Designing a minibinder against ribosomal silencing factor RsfS

The target is ribosomal silencing factor RsfS from Peptococcus, a member of a protein family that keeps the two ribosomal subunits from joining.

Target sequence: MELELKSIVQTLEEHKGEDIKVLEIGALSSIGDYFVLATALNQTHAQALAHYVEADVVKAGGEKPLRIEGLREGDWILMDYGDIVVHIFTADQRAYYGLEKLWGDANEYNIAPWLELVEQKRS

The site spans one face of the target's β-sheet, the neighbouring loops and a helical stretch near the C-terminus. The binder is a 66-residue protein with two main helices.

Starting binder sequence: EKWTKEQLRRILGPFGELIYYRMIDKIAEAILEGESEEKIEKIKEEAEKEFKELVERMEKKVKEEQ

Predicted complex (target, then binder):
């Protein structure tokens, strides 16, 4: 699970997903253990991020998502990995639905080390 | 019981579709494995519970903002 979560977060950062957050929801909901949130510049960028995540998770030894919802529209894409649910939004959709506020009582998983590794590789 | 697929999609967007399609997949698998109607009904009840938990979270958030 940590390897899949790391791969997802690092892929999103590498391809310029913004405001990446991981929420620990397993104690709060039956939907999953983690939400991964990222903002895309637009619908085309959101679609590209989803494709990169799918490819990179498989390369890291993970599985394909069970399903992807909203891919065609692209303004909110949901990738269902079972225990991990990935949310890629345009900024206005992220603000409108407010998932971070809905799960405001969830702990944030510390992803800073993973983001720092991506930054080092880019140099 | 009063929450439909259309209401899930309207309120929660792809989240509503996630709940719905997870339920459909579990029902399809149960049918293929020859599971009972009681098992299928339990799957539906679990999906309704997930939906209700999301709605309750939305309602709690509205109260906290007041």
């Amino acid at each position: 699970m940590e390897l899949e979560l790391k791969s997802i977060v690092q892929t999103l950062e590498e391809h310029k997903g913004e405001d990446i957050k991981v929420l620990e929801i397993g104690a709060l909901s039956s939907i999953g253990d983690y939400f991964v949130l990222a903002t895309a510049l637009n619908q085309t960028h959101a679609q590209a991020l989803a494709h990169y995540v799918e490819a990179d998770v498989v390369k890291a030894g993970g599985e394909k998502p069970l399903r992807i919802e909203g891919l065609r529209e692209g303004d909110w894409i949901l990738m269902d990995y079972g225990d991990i649910v990935v949310h890629i939004f345009t900024a206005d959709q992220r603000a409108y639905y407010g998932l971070e506020k809905l799960w405001g009582d969830a702990n944030e998983y510390n992803i800073a080390p993973w983001l720092e590794l991506v930054e080092q590789k880019r140099s | 019981e009063k929450w439909t697929k259309e209401q899930l999609r309207r309120i929660l967007g792809p989240f509503g579709e996630l709940i719905y399609y997870r339920m459909i997949d579990k029902i399809a698998e149960a049918i293929l494995e020859g599971e009972s109607e009681e098992k299928i009904e339990k799957i539906k009840e679990e999906a309704e519970k997930e939906f209700k938990e999301l709605v309750e979270r939305m309602e709690k958030k509205v109260k906290e903002e007041q």

At the start, binder helix 1 lies across the target's sheet, which presents W76 and L78 alongside the charged R67, E69 and D80. Binder helix 2 meets target I31, L102 and W103. All structures here are computed, and each effect comes from comparing predicted interfaces, with nothing measured. Each round makes one substitution in the current lead, which is initially the starting design.

Round 1. E17I leaves predicted affinity essentially unchanged. In helix 1, E17 sits close to the like-charged target E69, and isoleucine keeps that contact without the charge. However, binder P14 loses touch with target L78, and binder L18 with target R67. Any relief from repulsion may be small or offset by these losses, and the substitution is not kept.

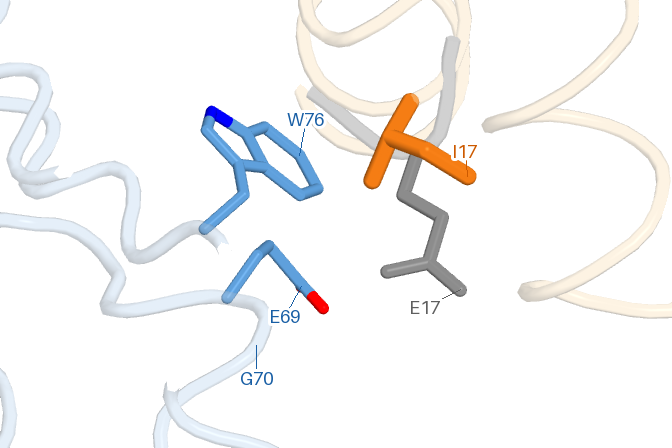
E17I beside target E69, G70 and W76, with the old side chain in gray, the new one in orange and target residues in blue. Only one of the repeated predictions is pictured each time, with dashes for its possible hydrogen bonds; the description keeps to bonds found in a majority of the models.

Round 2. L18E is predicted to impair binding. Leucine at this helix 1 position rests against target R67, L78 and D80. The variant cannot be placed reliably on the target, so its contacts are unknown. A likely cause is that glutamate brings a negative charge next to the hydrophobic L78 and the acidic D80. The starting design remains the current lead.

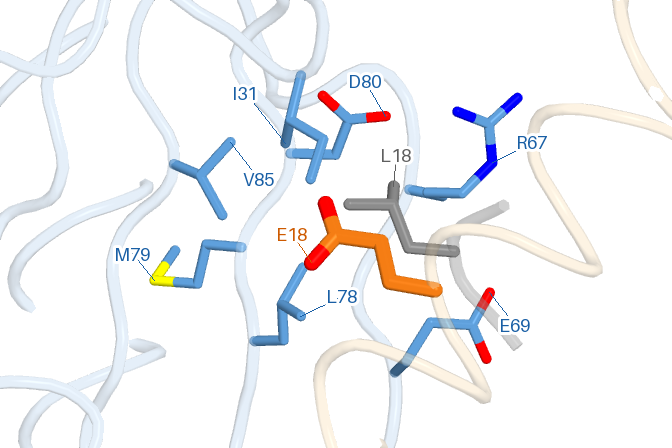
L18E, with the variant laid onto the earlier design's pose, near target R67, L78 and D80.

Round 3. K60M has no appreciable effect on predicted binding. Neither lysine nor methionine at this helix 2 position makes lasting contact with the target, which probably explains the indifference. K60 stays.

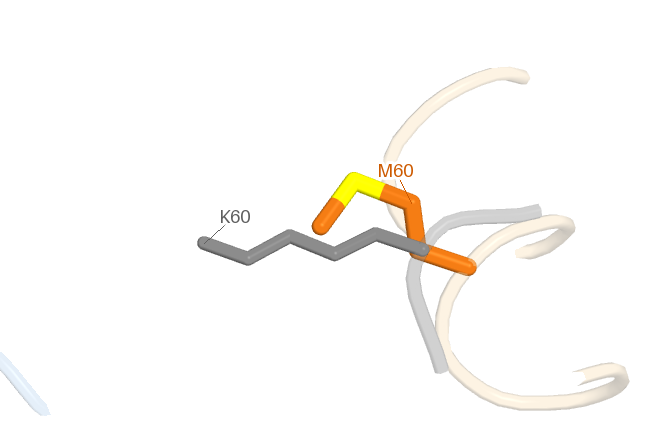
K60M, with the old binder laid onto the new pose and no target residue close enough to draw.

Round 4. With F15L, predicted affinity increases. The helix 1 phenylalanine reaches into a largely hydrophobic patch of target I31, F35, W76, L78, H87, L99 and W103. Leucine keeps I31, W76 and W103, while binder E50 gains a hydrogen bond to target S29 and a contact with I31. Some contacts elsewhere are lost, including that of binder L54 with I31. The smaller side chain may let the binder seat more comfortably, even though it touches less. This variant becomes the current lead.

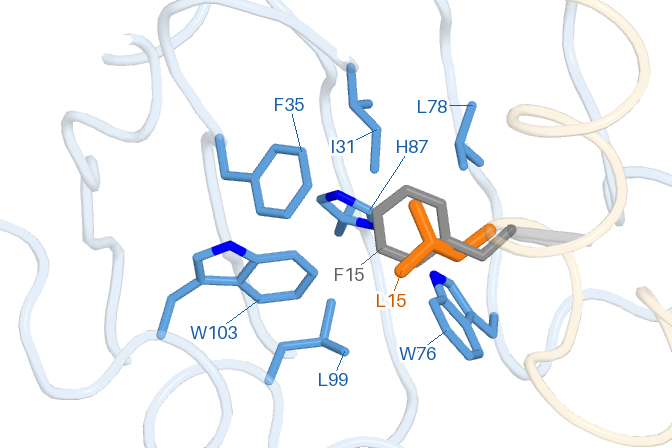
F15L among target I31, F35, W76, L78, H87, L99 and W103.

Round 5. K61D makes little difference to predicted affinity. Lysine, late in helix 2, lies against target K101 and L102, which the shorter aspartate only grazes. The salt bridge from binder R57 to target D105 also disappears. These contacts seem to contribute little, or the new negative charge near K101 may compensate. The substitution is set aside.

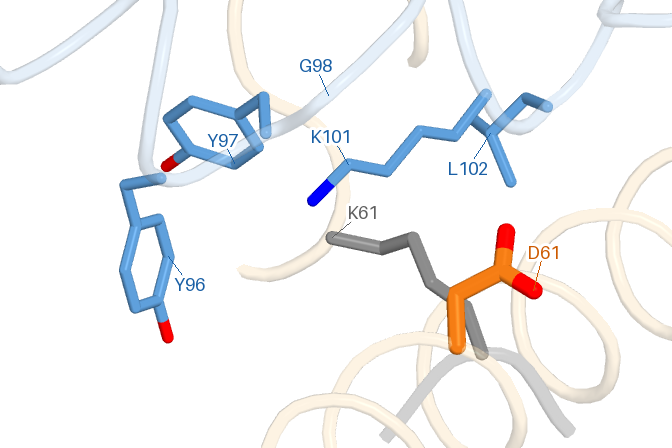
K61D near target G98, K101 and L102.

Round 6. E65Q is predicted to leave binding much as it is. E65, at the end of helix 2, forms a salt bridge with target K101, whereas neutral glutamine finds no regular partner. The bridge from binder R57 to target D105 is again lost. Such peripheral charge pairs are probably worth little because water competes for them. The current lead keeps E65.

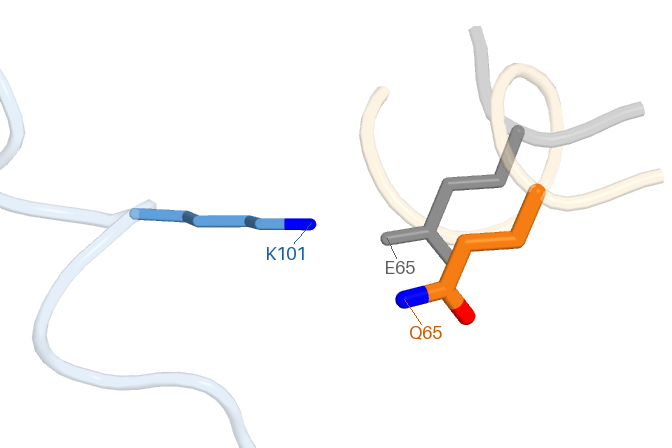
E65Q beside target K101.

Round 7. Predicted affinity decreases with L54F. Leucine in helix 2 touches target W103, and phenylalanine reaches both W103 and L102. The added contact does not account for the decline, but a rigid ring may be too bulky here and hold the helix in a poorer position. L54F is dropped.

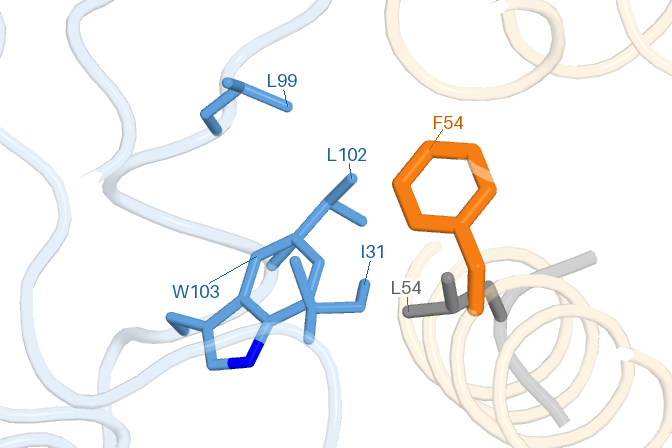
L54F near target I31, L99, L102 and W103.

Round 8. L12S is predicted to impair binding. This helix 1 leucine only brushes target W76 and Y97, and serine has no consistent target contact. Binder E50 trades its contacts with target S29 and I31 for one with S30, and binder E65 loses its salt bridge to target K101. With so little direct contact at stake, the effect may be indirect: leucine could support the binder's own fold, which a small polar residue would do poorly. L12 is retained.

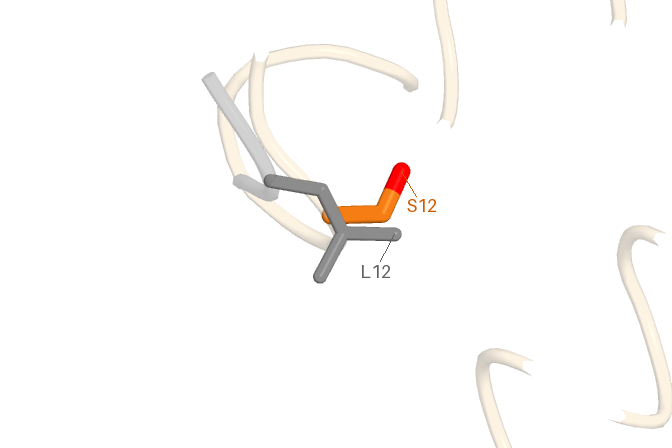
L12S, with no target residue near enough to be shown.

Round 9. L54V is predicted to improve binding. Valine keeps the helix 2 contact with target W103, and binder R57 now also leans on that ring. Meanwhile, binder L15 loses W103 and binder E50 loses its hydrogen bond to target S29. Together with round 7, this suggests that a compact side chain lets helix 2 settle better against the target. The current lead now carries V54.

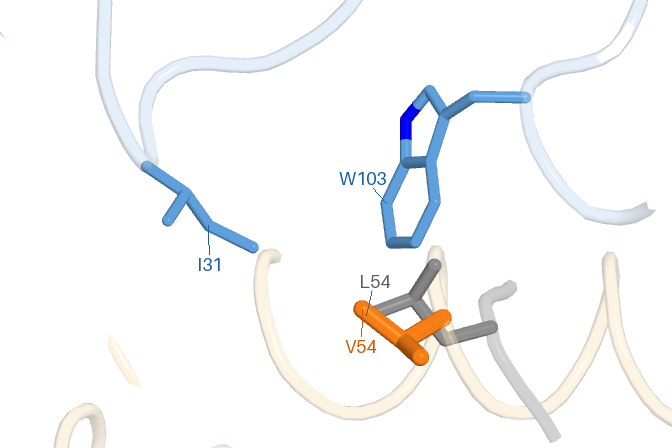
L54V next to target I31 and W103.

Round 10. P14M increases predicted affinity. Both proline and methionine at this helix 1 position contact target E69, W76 and L78, but the binder moves on the target. Binder Q7 now meets target Y96 and Y97 and hydrogen-bonds to the Y96 backbone, while binder L15 leaves target W76 and L78. Methionine is longer and more flexible, and it restores a backbone NH, so the gain may come from both its own fit and the repositioned helix. M14 is carried forward.

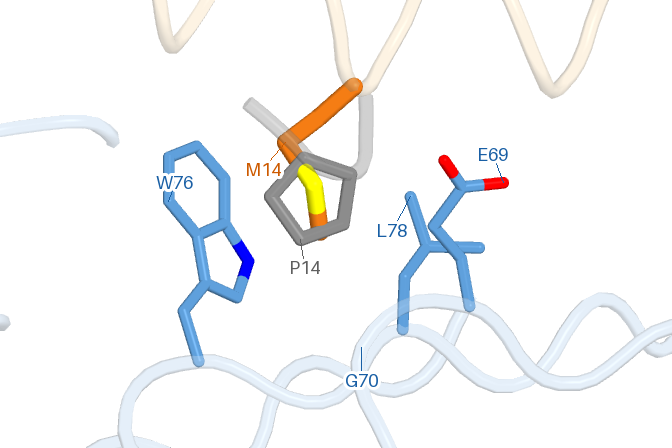
P14M against target E69, W76 and L78.

Round 11. L18V leaves predicted affinity about level. Leucine now contacts target L78, D80 and V85, and the shorter valine keeps L78 and D80 but misses V85. Binder V54 also loses target I31. Compared with glutamate in round 2, this suggests that the position tolerates a smaller side chain if it stays nonpolar. The current lead is unchanged.

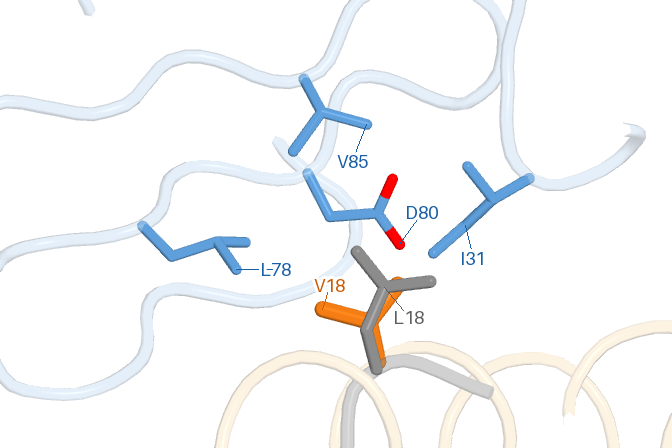
L18V near target I31, L78, D80 and V85.

Round 12. For W3N, predicted binding is about the same. Tryptophan in the binder's N-terminal loop lies against target K101 and L102, and asparagine gives up both. Binder T4 gains a hydrogen bond to target Y96, which may make up for the loss. The large ring appears dispensable, though the substitution is not adopted.

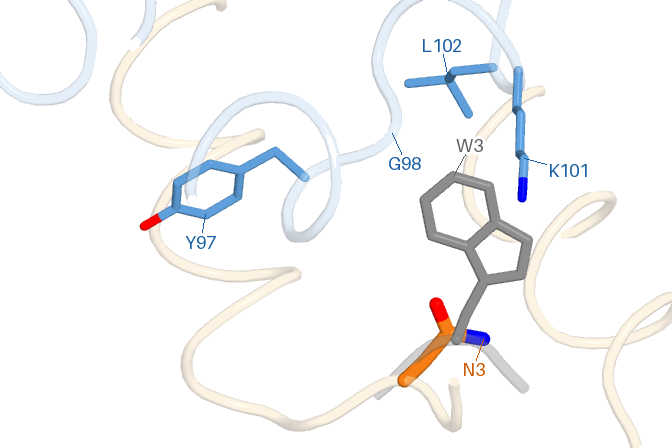
W3N near target Y97, G98, K101 and L102.

Round 13. V54I brings no clear change in predicted affinity. In the current lead, this helix 2 valine touches target I31. Isoleucine touches target W103 instead, while binder L18 picks up I31. Both residues branch at the β-carbon, so shape as well as size may explain why they suit this spot, where leucine and phenylalanine fare less well. V54 stays.

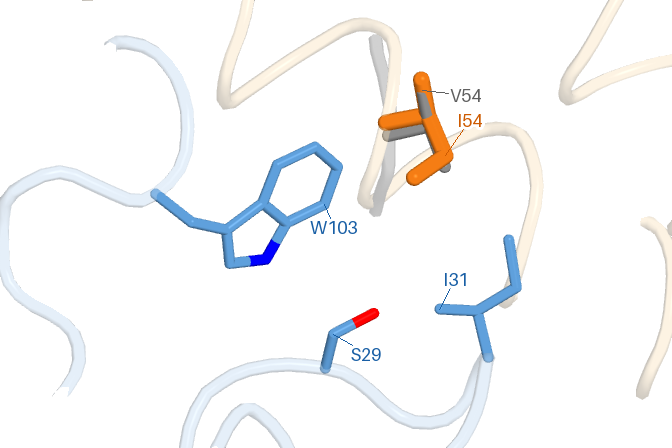
V54I with target S29, I31 and W103.

Round 14. I11A is predicted to impair binding severely. The helix 1 isoleucine spans target W76 and L102, linking the sheet to the helical part of the site. Alanine reaches only target Y97. Binder M14 also loses target L78, and binder L15 loses target I31. A new hydrogen bond from binder R10 to target Q93 does not rescue the variant. Shortening I11 probably leaves a hydrophobic gap and loosens the neighbouring packing, and the substitution is discarded.

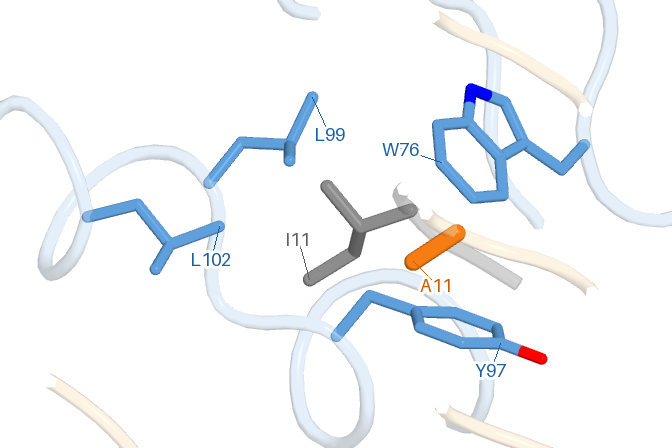
I11A among target W76, Y97, L99 and L102.

Round 15. With L18M, predicted affinity increases. Methionine keeps the leucine's contacts with target L78, D80 and V85 and extends to I31. Binder E50 also gains contact with I31, while binder L15 loses it. The variants at position 18 are consistent with a need for a nonpolar side chain, and a long, flexible one seems to fill the space best. This becomes the current lead.

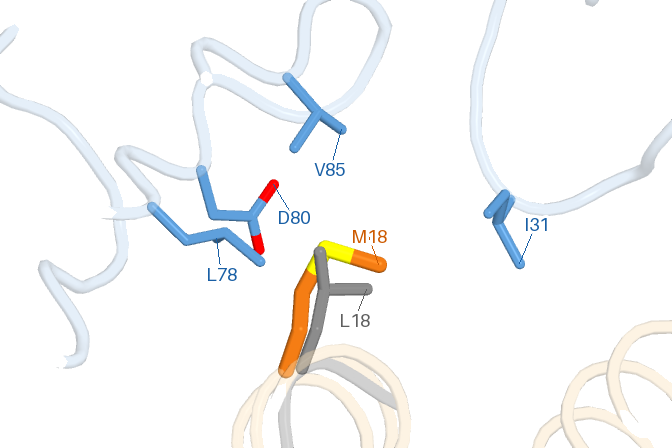
L18M against target I31, L78, D80 and V85.

Round 16. I24V is predicted to be neutral for binding. Neither side chain at this helix 1 position engages the target steadily. Binder I11 gains a contact with target Y97, without evident benefit, and the current lead keeps I24.

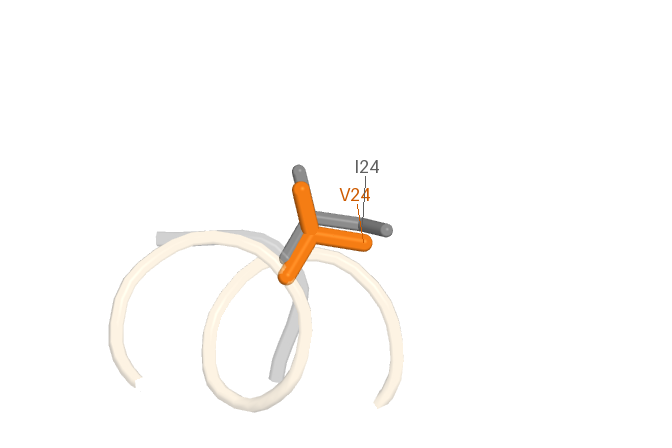
I24V, with no target residue within drawing range.

Round 17. R10D is predicted to improve binding. Arginine in helix 1 forms a salt bridge with target D75, lies against W76 and Y97, and hydrogen-bonds to Y97. Aspartate keeps only the Y97 interactions. Elsewhere, binder W3 gains a hydrogen bond to the Y97 backbone, binder I11 meets Y97 and binder R22 meets target L66, though binder Q7 loses Y97. The shorter side chain may let this end of the binder nestle around the tyrosine, outweighing the lost salt bridge. D10 joins the current lead.

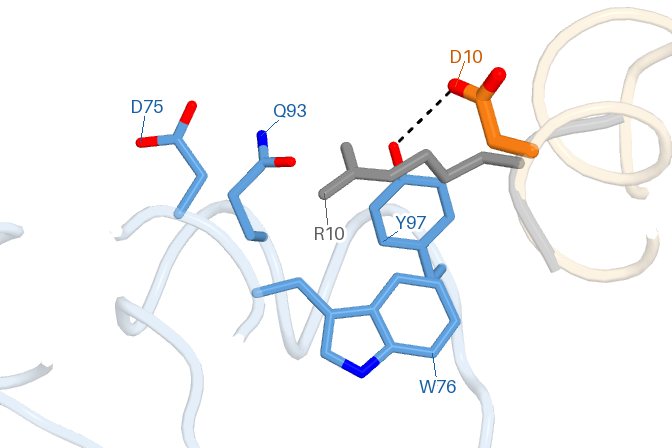
R10D near target D75, W76, Q93 and Y97.

Round 18. Predicted affinity holds steady with E1D. Both acidic residues at the binder's N-terminus make only glancing contact with target K101, so a small change in length would be expected to matter little. The substitution is not carried forward.

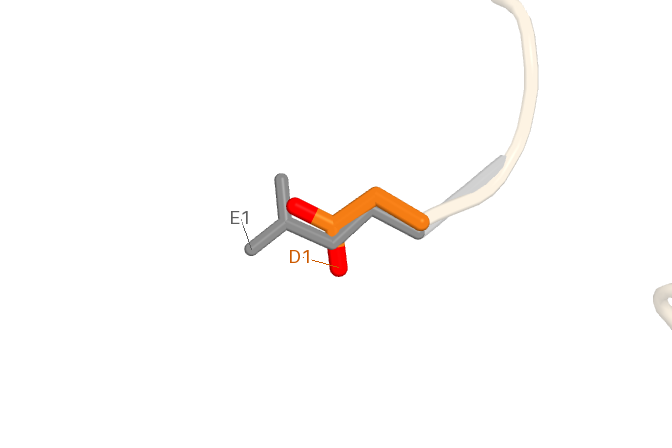
E1D, with no target residue close enough to appear.

Round 19. E50Q leaves predicted binding roughly unchanged. The helix 2 glutamate touches target I31. Glutamine keeps that contact, adds one with target S30 and hydrogen-bonds to its backbone. The new bond may merely replace one to water, and E50 is kept.

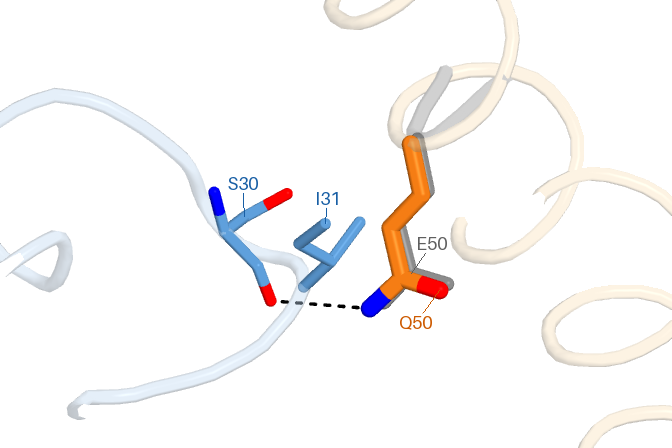
E50Q beside target S30 and I31.

The best design overall is the lead from round 17, which combines R10D, P14M, F15L, L18M and L54V. Its predicted affinity is far higher than that of the starting design, and its interface is modelled with confidence.

Final binder sequence: EKWTKEQLRDILGMLGEMIYYRMIDKIAEAILEGESEEKIEKIKEEAEKEFKEVVERMEKKVKEEQ

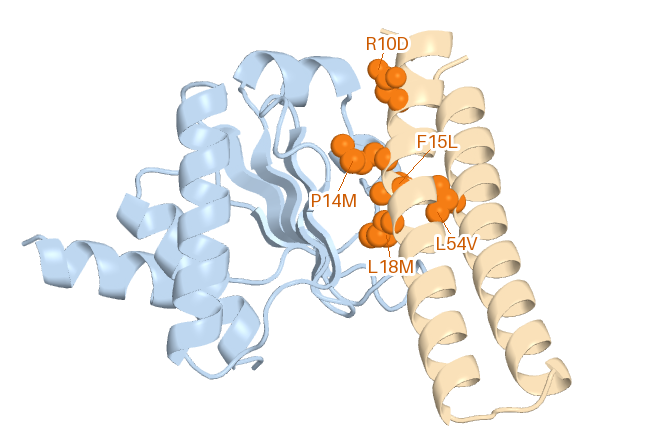
The final complex, with the target in pale blue, the binder in pale orange and side chains that differ from the start as orange spheres.

The predictions favor a binder that covers the target's hydrophobic surface with well-fitted aliphatic side chains. In helix 1, position 11 needs enough bulk to span target W76 and L102, as isoleucine does. Methionine suits position 14, over target W76 and L78, and position 18, over target I31, L78 and V85. Leucine is preferred to phenylalanine at position 15, near target W103. In helix 2, position 54 favors valine or isoleucine beside target I31 and W103.

Polar groups line the edges. Binder D10 hydrogen-bonds to target Y97, and binder Q7 to the backbone of target Y96. Binder R22 pairs with target D80, and binder R57 with target D105, although neither arginine is itself substituted in these rounds. The substitutions tried at binder positions 1, 3, 17, 24, 50, 60, 61 and 65 make little predicted difference.

The predictions argue against alanine at 11, serine at 12, glutamate at 18 and phenylalanine at 15 or 54. For this target, they appear to reward the fit of the hydrophobic centre more than extra contacts or salt bridges at the rim.